User: The target is an NYN domain-containing protein from Trebonia: MSVPSEVSKVRRLHKPSYRWRFPDRALHLVDIENLAGSARPSLAVVSEVQGRYMARLAFGADDQVVMAASHRGLLDAACGWPHARYRVRSGRDGADLELIDVLEHENVAARFRHVVIGSGDGIFGGAAAMLADRGVYVTVVSLRRSLSPGLARVASDVVYLDAPLATAA

The starting nanobody, numbered sequentially along its chain, is: QVQLQESGGGLVQAGGSLRLSCAASGFTFRIALTGWYRQAPGKEREFVAWIYEDGTTSYADSVKGRFTISRDNAKNTVYLQMNSLKPEDTAVYYCARLELGYPGSTPYWGQGTQVTVSS

Modelled complex:
Amino acid sequence: MSVPSEVSKVRRLHKPSYRWRFPDRALHLVDIENLAGSARPSLAVVSEVQGRYMARLAFGADDQVVMAASHRGLLDAACGWPHARYRVRSGRDGADLELIDVLEHENVAARFRHVVIGSGDGIFGGAAAMLADRGVYVTVVSLRRSLSPGLARVASDVVYLDAPLATAA
Amino acid sequence: QVQLQESGGGLVQAGGSLRLSCAASGFTFRIALTGWYRQAPGKEREFVAWIYEDGTTSYADSVKGRFTISRDNAKNTVYLQMNSLKPEDTAVYYCARLELGYPGSTPYWGQGTQVTVSS
Repeated sequence: MSVPSEVSKVRRLHKPSYRWRFPDRALHLVDIENLAGSARPSLAVVSEVQGRYMARLAFGADDQVVMAASHRGLLDAACGWPHARYRVRSGRDGADLELIDVLEHENVAARFRHVVIGSGDGIFGGAAAMLADRGVYVTVVSLRRSLSPGLARVASDVVYLDAPLATAA
Repeated sequence: QVQLQESGGGLVQAGGSLRLSCAASGFTFRIALTGWYRQAPGKEREFVAWIYEDGTTSYADSVKGRFTISRDNAKNTVYLQMNSLKPEDTAVYYCARLELGYPGSTPYWGQGTQVTVSS
């Protein structure tokens, strides 16, 4: 019922009074260490990764970002890419496991028609396939060399952060 | 108003000890990662230590074994006990806090407290 003041500024192009207004939003699940190619990316590197990410994706006002990192990397990540929901888990694949926990336990397929996985790690393959089976459009964002072939096969779309920007028409 | 207030800095001889405090006020969420960074003149700000709500801690290699981070939940305060101080520990020490699981979160920083270790 209540809408935060930031959300109240969202412009509407048309207004069907009895229809759901949230089916176009995306959930972004970001493993910042994977996208940066570094275990503890500096603030400057994180900020650069965010810039490359935002330049390649159509980011809607109602999109949500969940970012995961290790305990040692998380504050620098949040400084470089602020205003997300942050999860923390250290150890091998810790960030990816936190993001998979979101996919498995937060009813994502019922709440989002578009999910963006900001990791090339093959550990996401099962979760991505499950989302796709439920009709969710799954975009994978990765560096070219980091992308698991298994994850690429189940994704609806792949966006490479190290590719040249497409020229807008 | 959301605030982090550091205290406990000062001048100390090498081999000595100091205890820094970071008192948090105005925060709504209690699940947070709280930690300490430091910045020496002419250097970039560097990680020192973190503590998570479940007591999980992490330390920079340069301070491991000498510094201990701890939390007093009743006072909403995080401490950094600094033992066996060296001149290279001289820096402004900043407390930082990031609330977790909260959409639209951003790090909060204190204003810093000076630590000076003389030889």

Reply: All structures and binding outcomes here are computed, with no experiment behind them.

User: Binder W50 contacts target H71, R72 and L75; T56 touches target H71, R97 grazes target L75, and S105 makes backbone hydrogen bonds with target H83 and A84. Would W50->Y + T56->S + R97->Y + S105->Y tighten or loosen the grip?

Reply: Loosen it greatly, in the prediction. No reliable pose emerges, so contacts cannot identify which mutation is responsible.

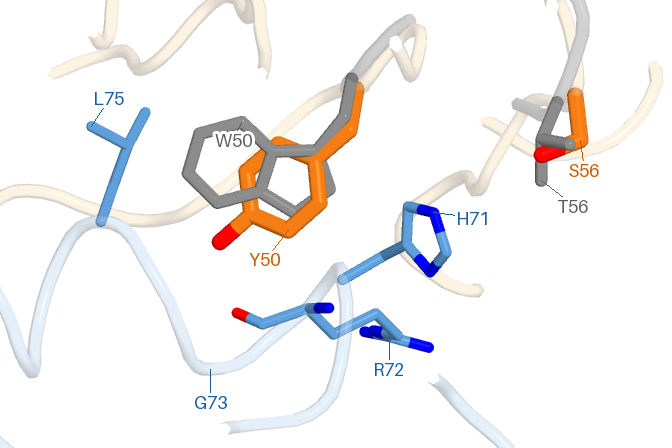
W50->Y + T56->S overlaid on the earlier pose, with old side chains gray, new ones orange, and target H71, R72, G73 and L75 blue. Dashes in these pictures mark polar contacts in a single prediction; the discussion ignores those that don't recur across predictions.

User: Binder S58 touches target R72, and P107 rests against target L75, A78 and C79. What happens to binding with S58->D + P107->L?

Reply: Predicted binding stays put, and the starting design remains the incumbent. The pose shifts, D58 forms a salt bridge with target R40, and L107 keeps only target C79. Lost hydrogen bonds, including binder W50's to target H71, may offset the gains.

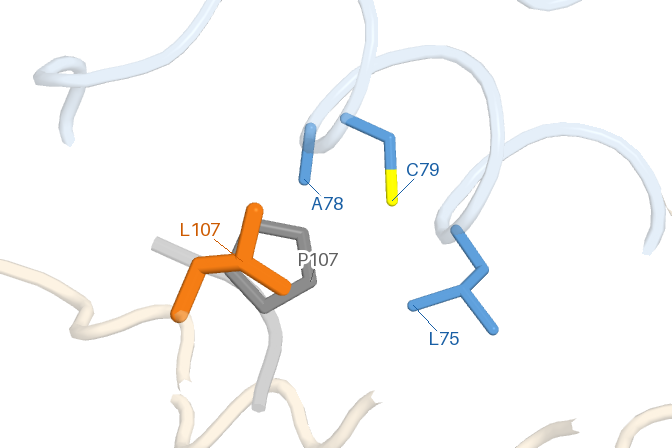
P107->L beside target L75, A78 and C79.

User: Binder A96 and P107 touch target L75, while G101 and G104 make backbone hydrogen bonds with target Y86 and A84, respectively. Predict how A96->Y + G101->E + G104->L + P107->I affects complex formation.

Reply: It is predicted to be strongly disfavored, with no dependable pose. The CDR3 loop may need its flexible glycines or lack room for the added bulk.

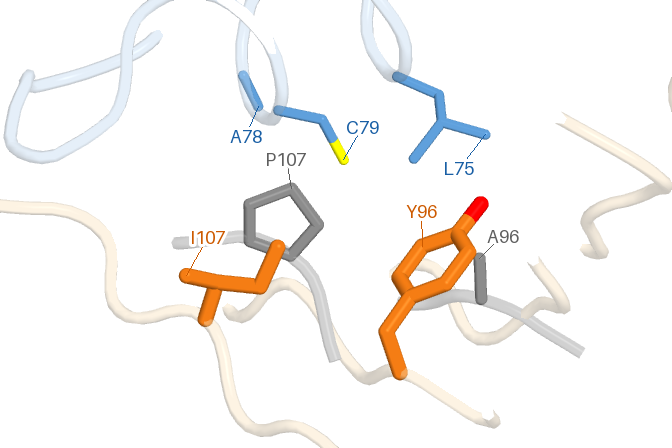
P107->I + A96->Y near target L75, A78 and C79.

User: Binder R97 grazes target L75, and L100 lies against target Y86 and V88. With R97->K + L100->S, would the complex be more or less stable?

Reply: Much less stable, as modelled, and its arrangement is uncertain. Serine may leave the target strand's hydrophobic side chains uncovered, though its effect is not isolated.

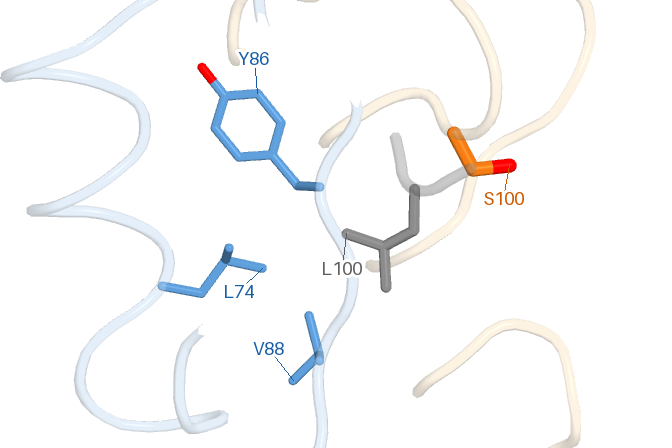
L100->S with target L74, Y86 and V88.

User: Binder G104 hydrogen-bonds to target A84, and P107 meets the target helix at L75, A78 and C79. True or false: relative to the incumbent, G104->F + P107->W would favor binding.

Reply: False; predicted binding falls sharply. No trustworthy pose is available, but these large rings could crowd CDR3.

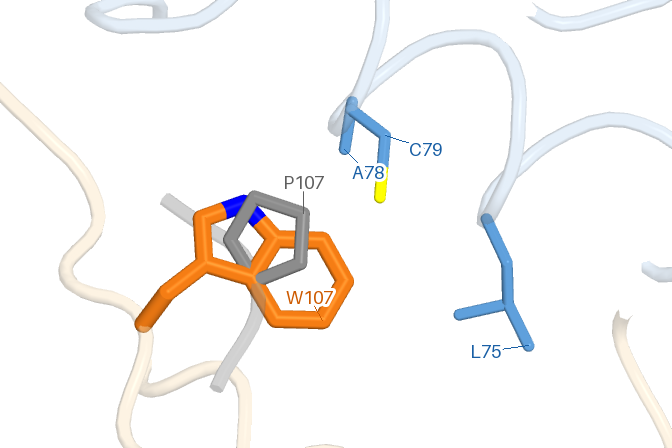
P107->W beside target L75, A78 and C79.

User: Binder A96 touches target L75, P103 skims target A84 and R85, and G101 and S105 hydrogen-bond to the target backbone. Would A96->K + G101->L + P103->S + S105->A tighten or loosen the grip?

Reply: Loosen it considerably, with no convincing predicted pose. A charge beside target L75 or an altered loop shape could be responsible.

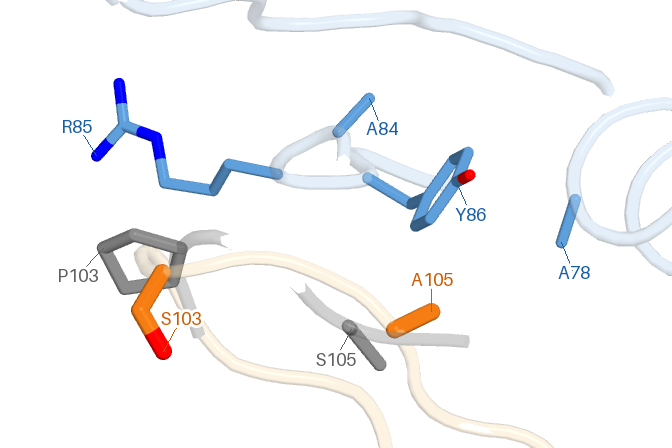
S105->A + P103->S near target A78, A84, R85 and Y86.

User: Binder G101 hydrogen-bonds to target Y86, while binder R97, E99 and P103 make only glancing contact. What happens to binding with R97->Y + E99->D + G101->A + P103->V?

Reply: Computed binding decreases steeply. V103 meets target R85, but the other new residues make no lasting contact, and binder Y52 leaves target V88. Losing the backbone bond may contribute.

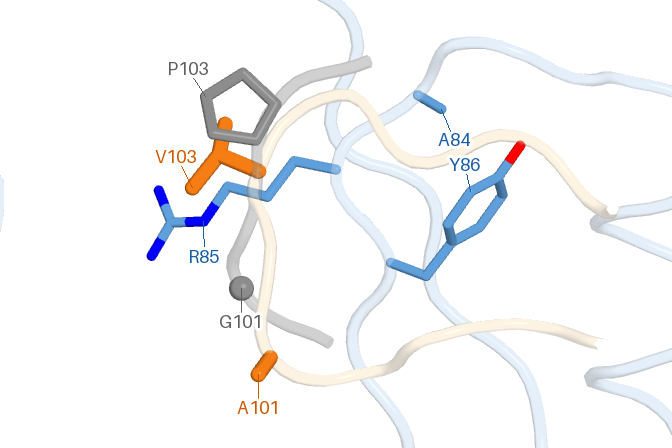
P103->V + G101->A beside target A84, R85 and Y86.

User: Binder L33 touches target L74; Y52, target H71 and V88; L100, target Y86 and V88; and P107, the target helix. Predict how L33->V + Y52->G + L100->Q + P107->E affects complex formation.

Reply: It is predicted to be heavily disfavored, without a settled pose. Smaller or more polar side chains probably suit this largely hydrophobic surface poorly.

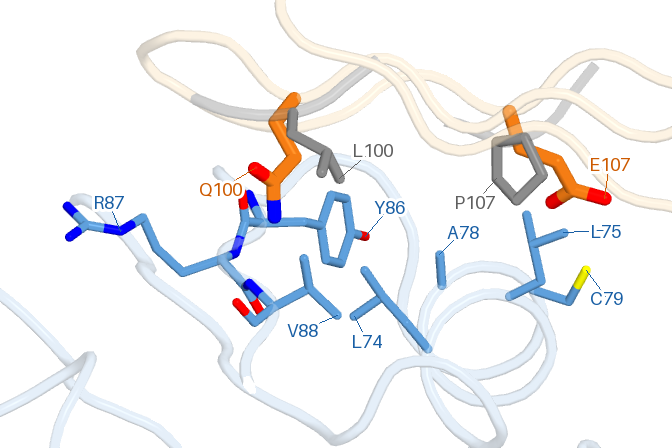
L100->Q + P107->E overlaid on the earlier pose, near target L75, C79, Y86 and V88.

User: Binder S58 touches target R72, G101 bonds to target Y86, Y102 brushes target A84 and R85, and P107 meets the target helix. True or false: S58->D + G101->T + Y102->P + P107->L would favor binding.

Reply: True, in the prediction, and this becomes the incumbent. In a shifted pose, D58 forms salt bridges with target R40 and R72, L107 touches target C79, and binder Y37 gains target L43 and C79. T101 and P102 make no stable contact, yet only they distinguish this from the neutral second step, so they may help through loop shape.

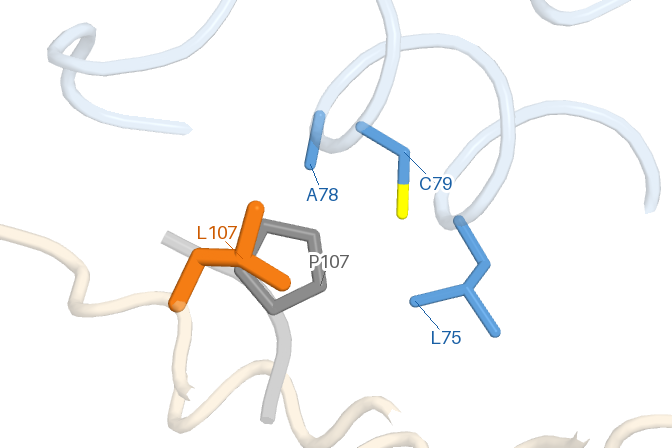
P107->L with target L75, A78 and C79.

User: Binder L98 now contacts target L74, A78 and Y86, and L100 touches target L74. With L98->M + L100->I, would the complex be more or less stable?

Reply: Far less stable, as computed, with no reliable pose. Both replacements are hydrophobic, which suggests that shape matters here too.

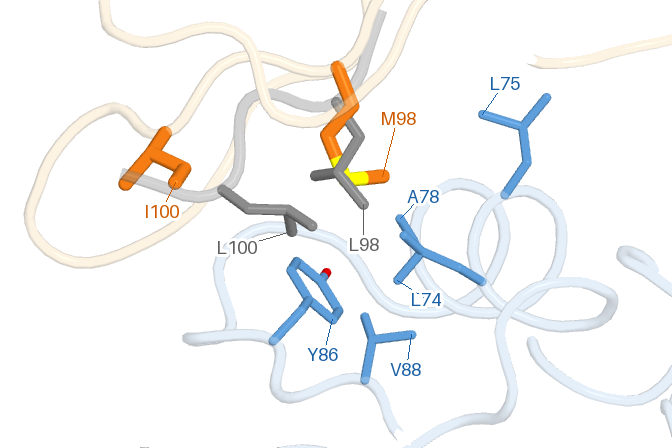
L98->M + L100->I among target L74, L75, A78, Y86 and V88.

User: Binder W50 touches target H71 and hydrogen-bonds to target R72's backbone, while D58 pairs with target R40 and R72. Would W50->D + D58->Q tighten or loosen the grip?

Reply: Neither, the prediction suggests, so the incumbent stays. D50 touches target L75, and Q58 takes over the backbone bond to target R72, perhaps compensating for the lost ring and salt bridges.

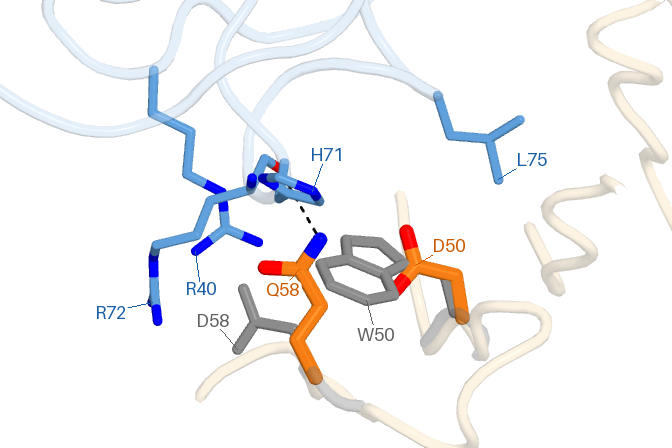
D58->Q + W50->D near target R40, H71, R72 and L75.

User: Binder D54 and T106 have no persistent target contact. What happens to binding with D54->S + T106->N?

Reply: Predicted binding increases, and both mutations carry forward. Neither new residue engages the target, but binder Y52 gains a hydrogen bond to target H71's backbone, and binder L100 regains target Y86. The effect seems indirect, and the contacts leave its cause unclear.

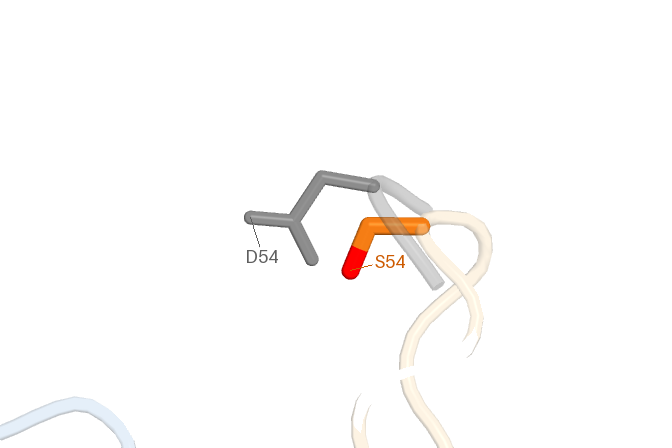
D54->S, with no target residue close enough to draw.

User: Binder G35 grazes target L75, Y52 bonds to target H71, A96 brushes target C79, and L107 contacts target A78 and C79. Predict how G35->D + Y52->F + A96->K + L107->F affects complex formation.

Reply: It is predicted to be strongly disfavored, and no clear pose results. Charges beside the helix's hydrophobic face are a plausible cause, as is the missing tyrosine hydroxyl.

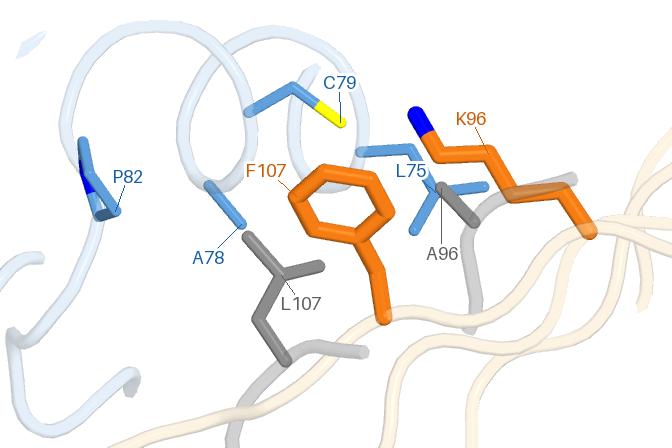
L107->F + A96->K near target L75, A78, C79 and P82.

User: Binder L33 rests on target L74 and L75, while E53 makes no regular contact. With L33->Y + E53->S, would the complex be more or less stable?

Reply: More stable, as modelled, making this the incumbent. Y33, in CDR1, keeps those contacts and hydrogen-bonds to target H71's backbone. S53 stays unengaged, and binder W50 and Y52 lose their bonds to the target backbone. Tyrosine may help by combining a packing ring with a hydroxyl, though its effect is not isolated.

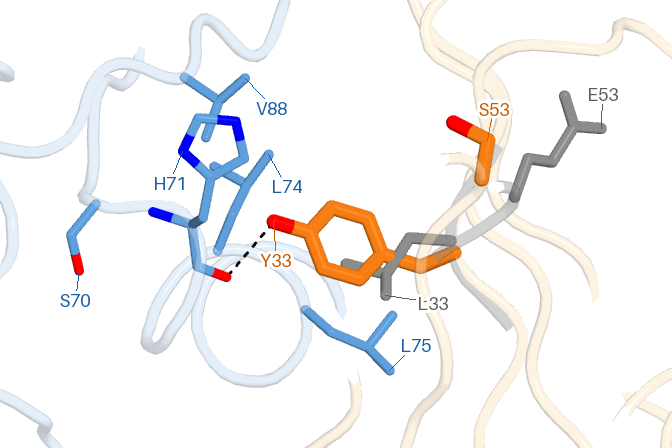
L33->Y + E53->S with target S70, H71, L74, L75 and V88.

User: Binder Y33 contacts target H71, L74 and L75, and P103 skims target R85. True or false: Y33->I + P103->T would favor binding.

Reply: False; predicted binding is about the same, and the incumbent stands. I33 touches target L75, and T103 still only skims target R85. Binder W50 and Y52 recover their bonds to the target backbone, possibly making up for the tyrosine.

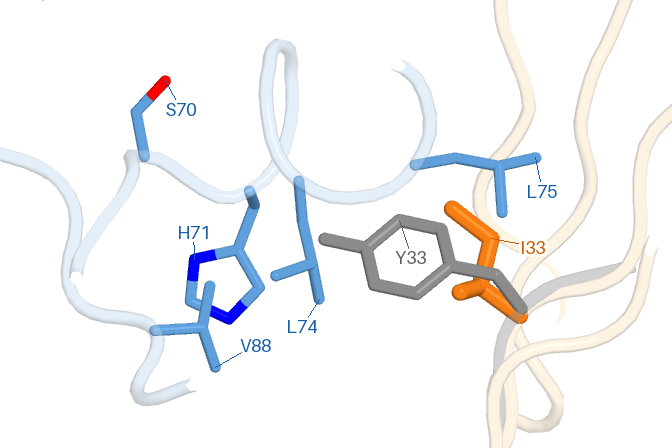
Y33->I beside target H71, L74 and L75.

User: Binder Y33 hydrogen-bonds to target H71, and S105 to target Y86's backbone. Would Y33->D + S105->R tighten or loosen the grip?

Reply: Loosen it markedly, with no credible predicted pose. Aspartate may fit poorly beside the target's leucines, and arginine may be too long to replace serine's bond.

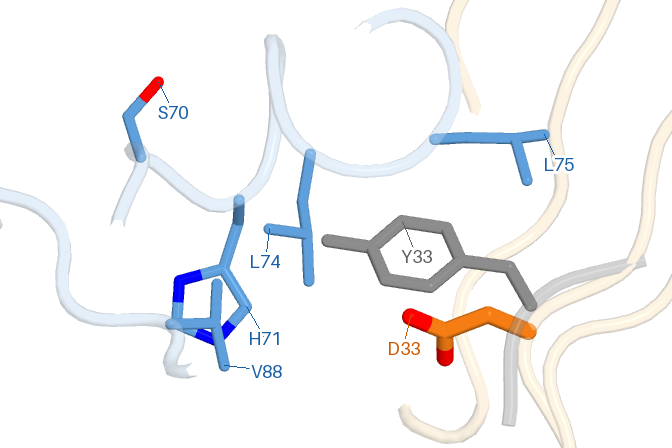
Y33->D overlaid on the earlier pose, near target H71, L74 and L75.

User: Binder Y33 and W50 both touch target H71 and L75, D58 pairs with target R40 and R72, and S105 bonds to target Y86. What happens to binding with Y33->W + W50->D + D58->Q + S105->M?

Reply: Expected binding decreases greatly, and the pose moves. W33 touches target L74, D50 hydrogen-bonds to target H71, Q58 makes little contact, and M105 meets target A84, R85 and Y86. Binder Y37 loses its bonds to target D76. Since W50->D + D58->Q is neutral in an earlier design, the bulkier residues at 33 and 105 may be responsible, alone or in combination with that pair.

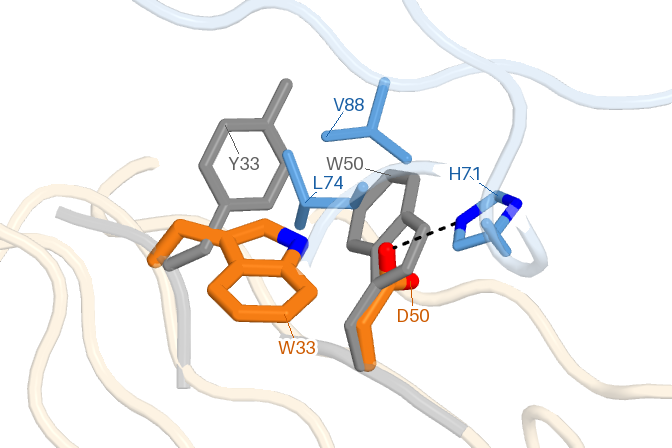
Y33->W + W50->D near target H71, L74 and V88, with the old binder overlaid on the new pose.

User: Binder R30 has no lasting contact, and P103 grazes target R85. Predict how R30->G + P103->T affects complex formation.

Reply: It is predicted to be essentially unaffected, so neither mutation is kept. G30 stays unengaged and T103 grazes target R85, consistent with both being peripheral.

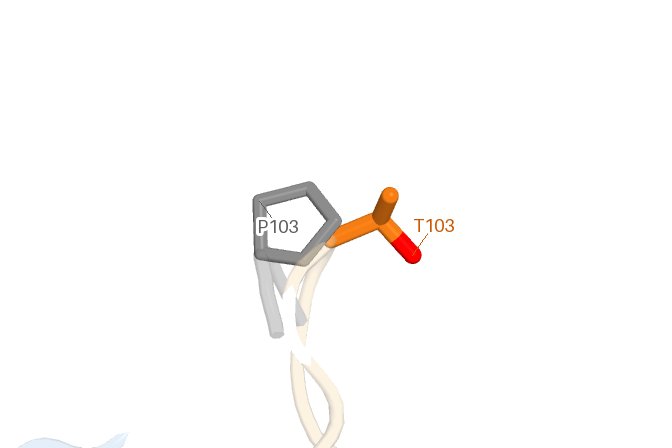
P103->T, with no target residue near enough to show.

User: Which design is best overall?

Reply: The incumbent carrying L33->Y + E53->S + D54->S + S58->D + G101->T + Y102->P + T106->N + P107->L has a confidently modelled interface and is predicted to bind far better than the start: QVQLQESGGGLVQAGGSLRLSCAASGFTFRIAYTGWYRQAPGKEREFVAWIYSSGTTDYADSVKGRFTISRDNAKNTVYLQMNSLKPEDTAVYYCARLELTPPGSNLYWGQGTQVTVSS

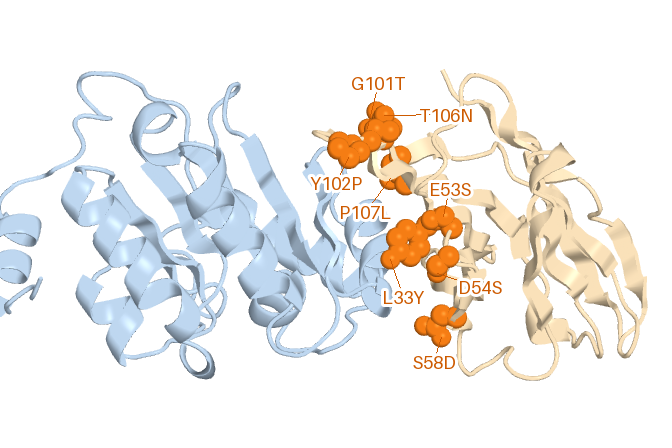
The whole final complex, with the target pale blue, the binder pale orange and the mutated side chains as orange spheres.

User: What does this target want from a binder?

Reply: The predictions favor aromatic and hydrophobic cover for the target's helical stretch from H71 to C79. Binder Y33, W50 and Y52 surround target H71, leucines at 98 and 100 span target L74 and Y86, and binder L107 and W109 meet target C79. Polar contacts accompany that packing: framework Y37 hydrogen-bonds to target D76, the small S105 to target Y86's backbone, and the acidic D58 pairs with target R40 and R72. Binder Y37 and W109 are never varied, so their importance is inferred from contacts alone.

There is some latitude, since Y33->I + P103->T and W50->D + D58->Q are each tolerated, and mutations outside the contacts can help. The predictions favor keeping binder L98, L100, G104 and S105, and avoiding charge at 33, 35, 96 and 107 or large rings at 96 and 107. Each of those cautions rests on mutations made in combination.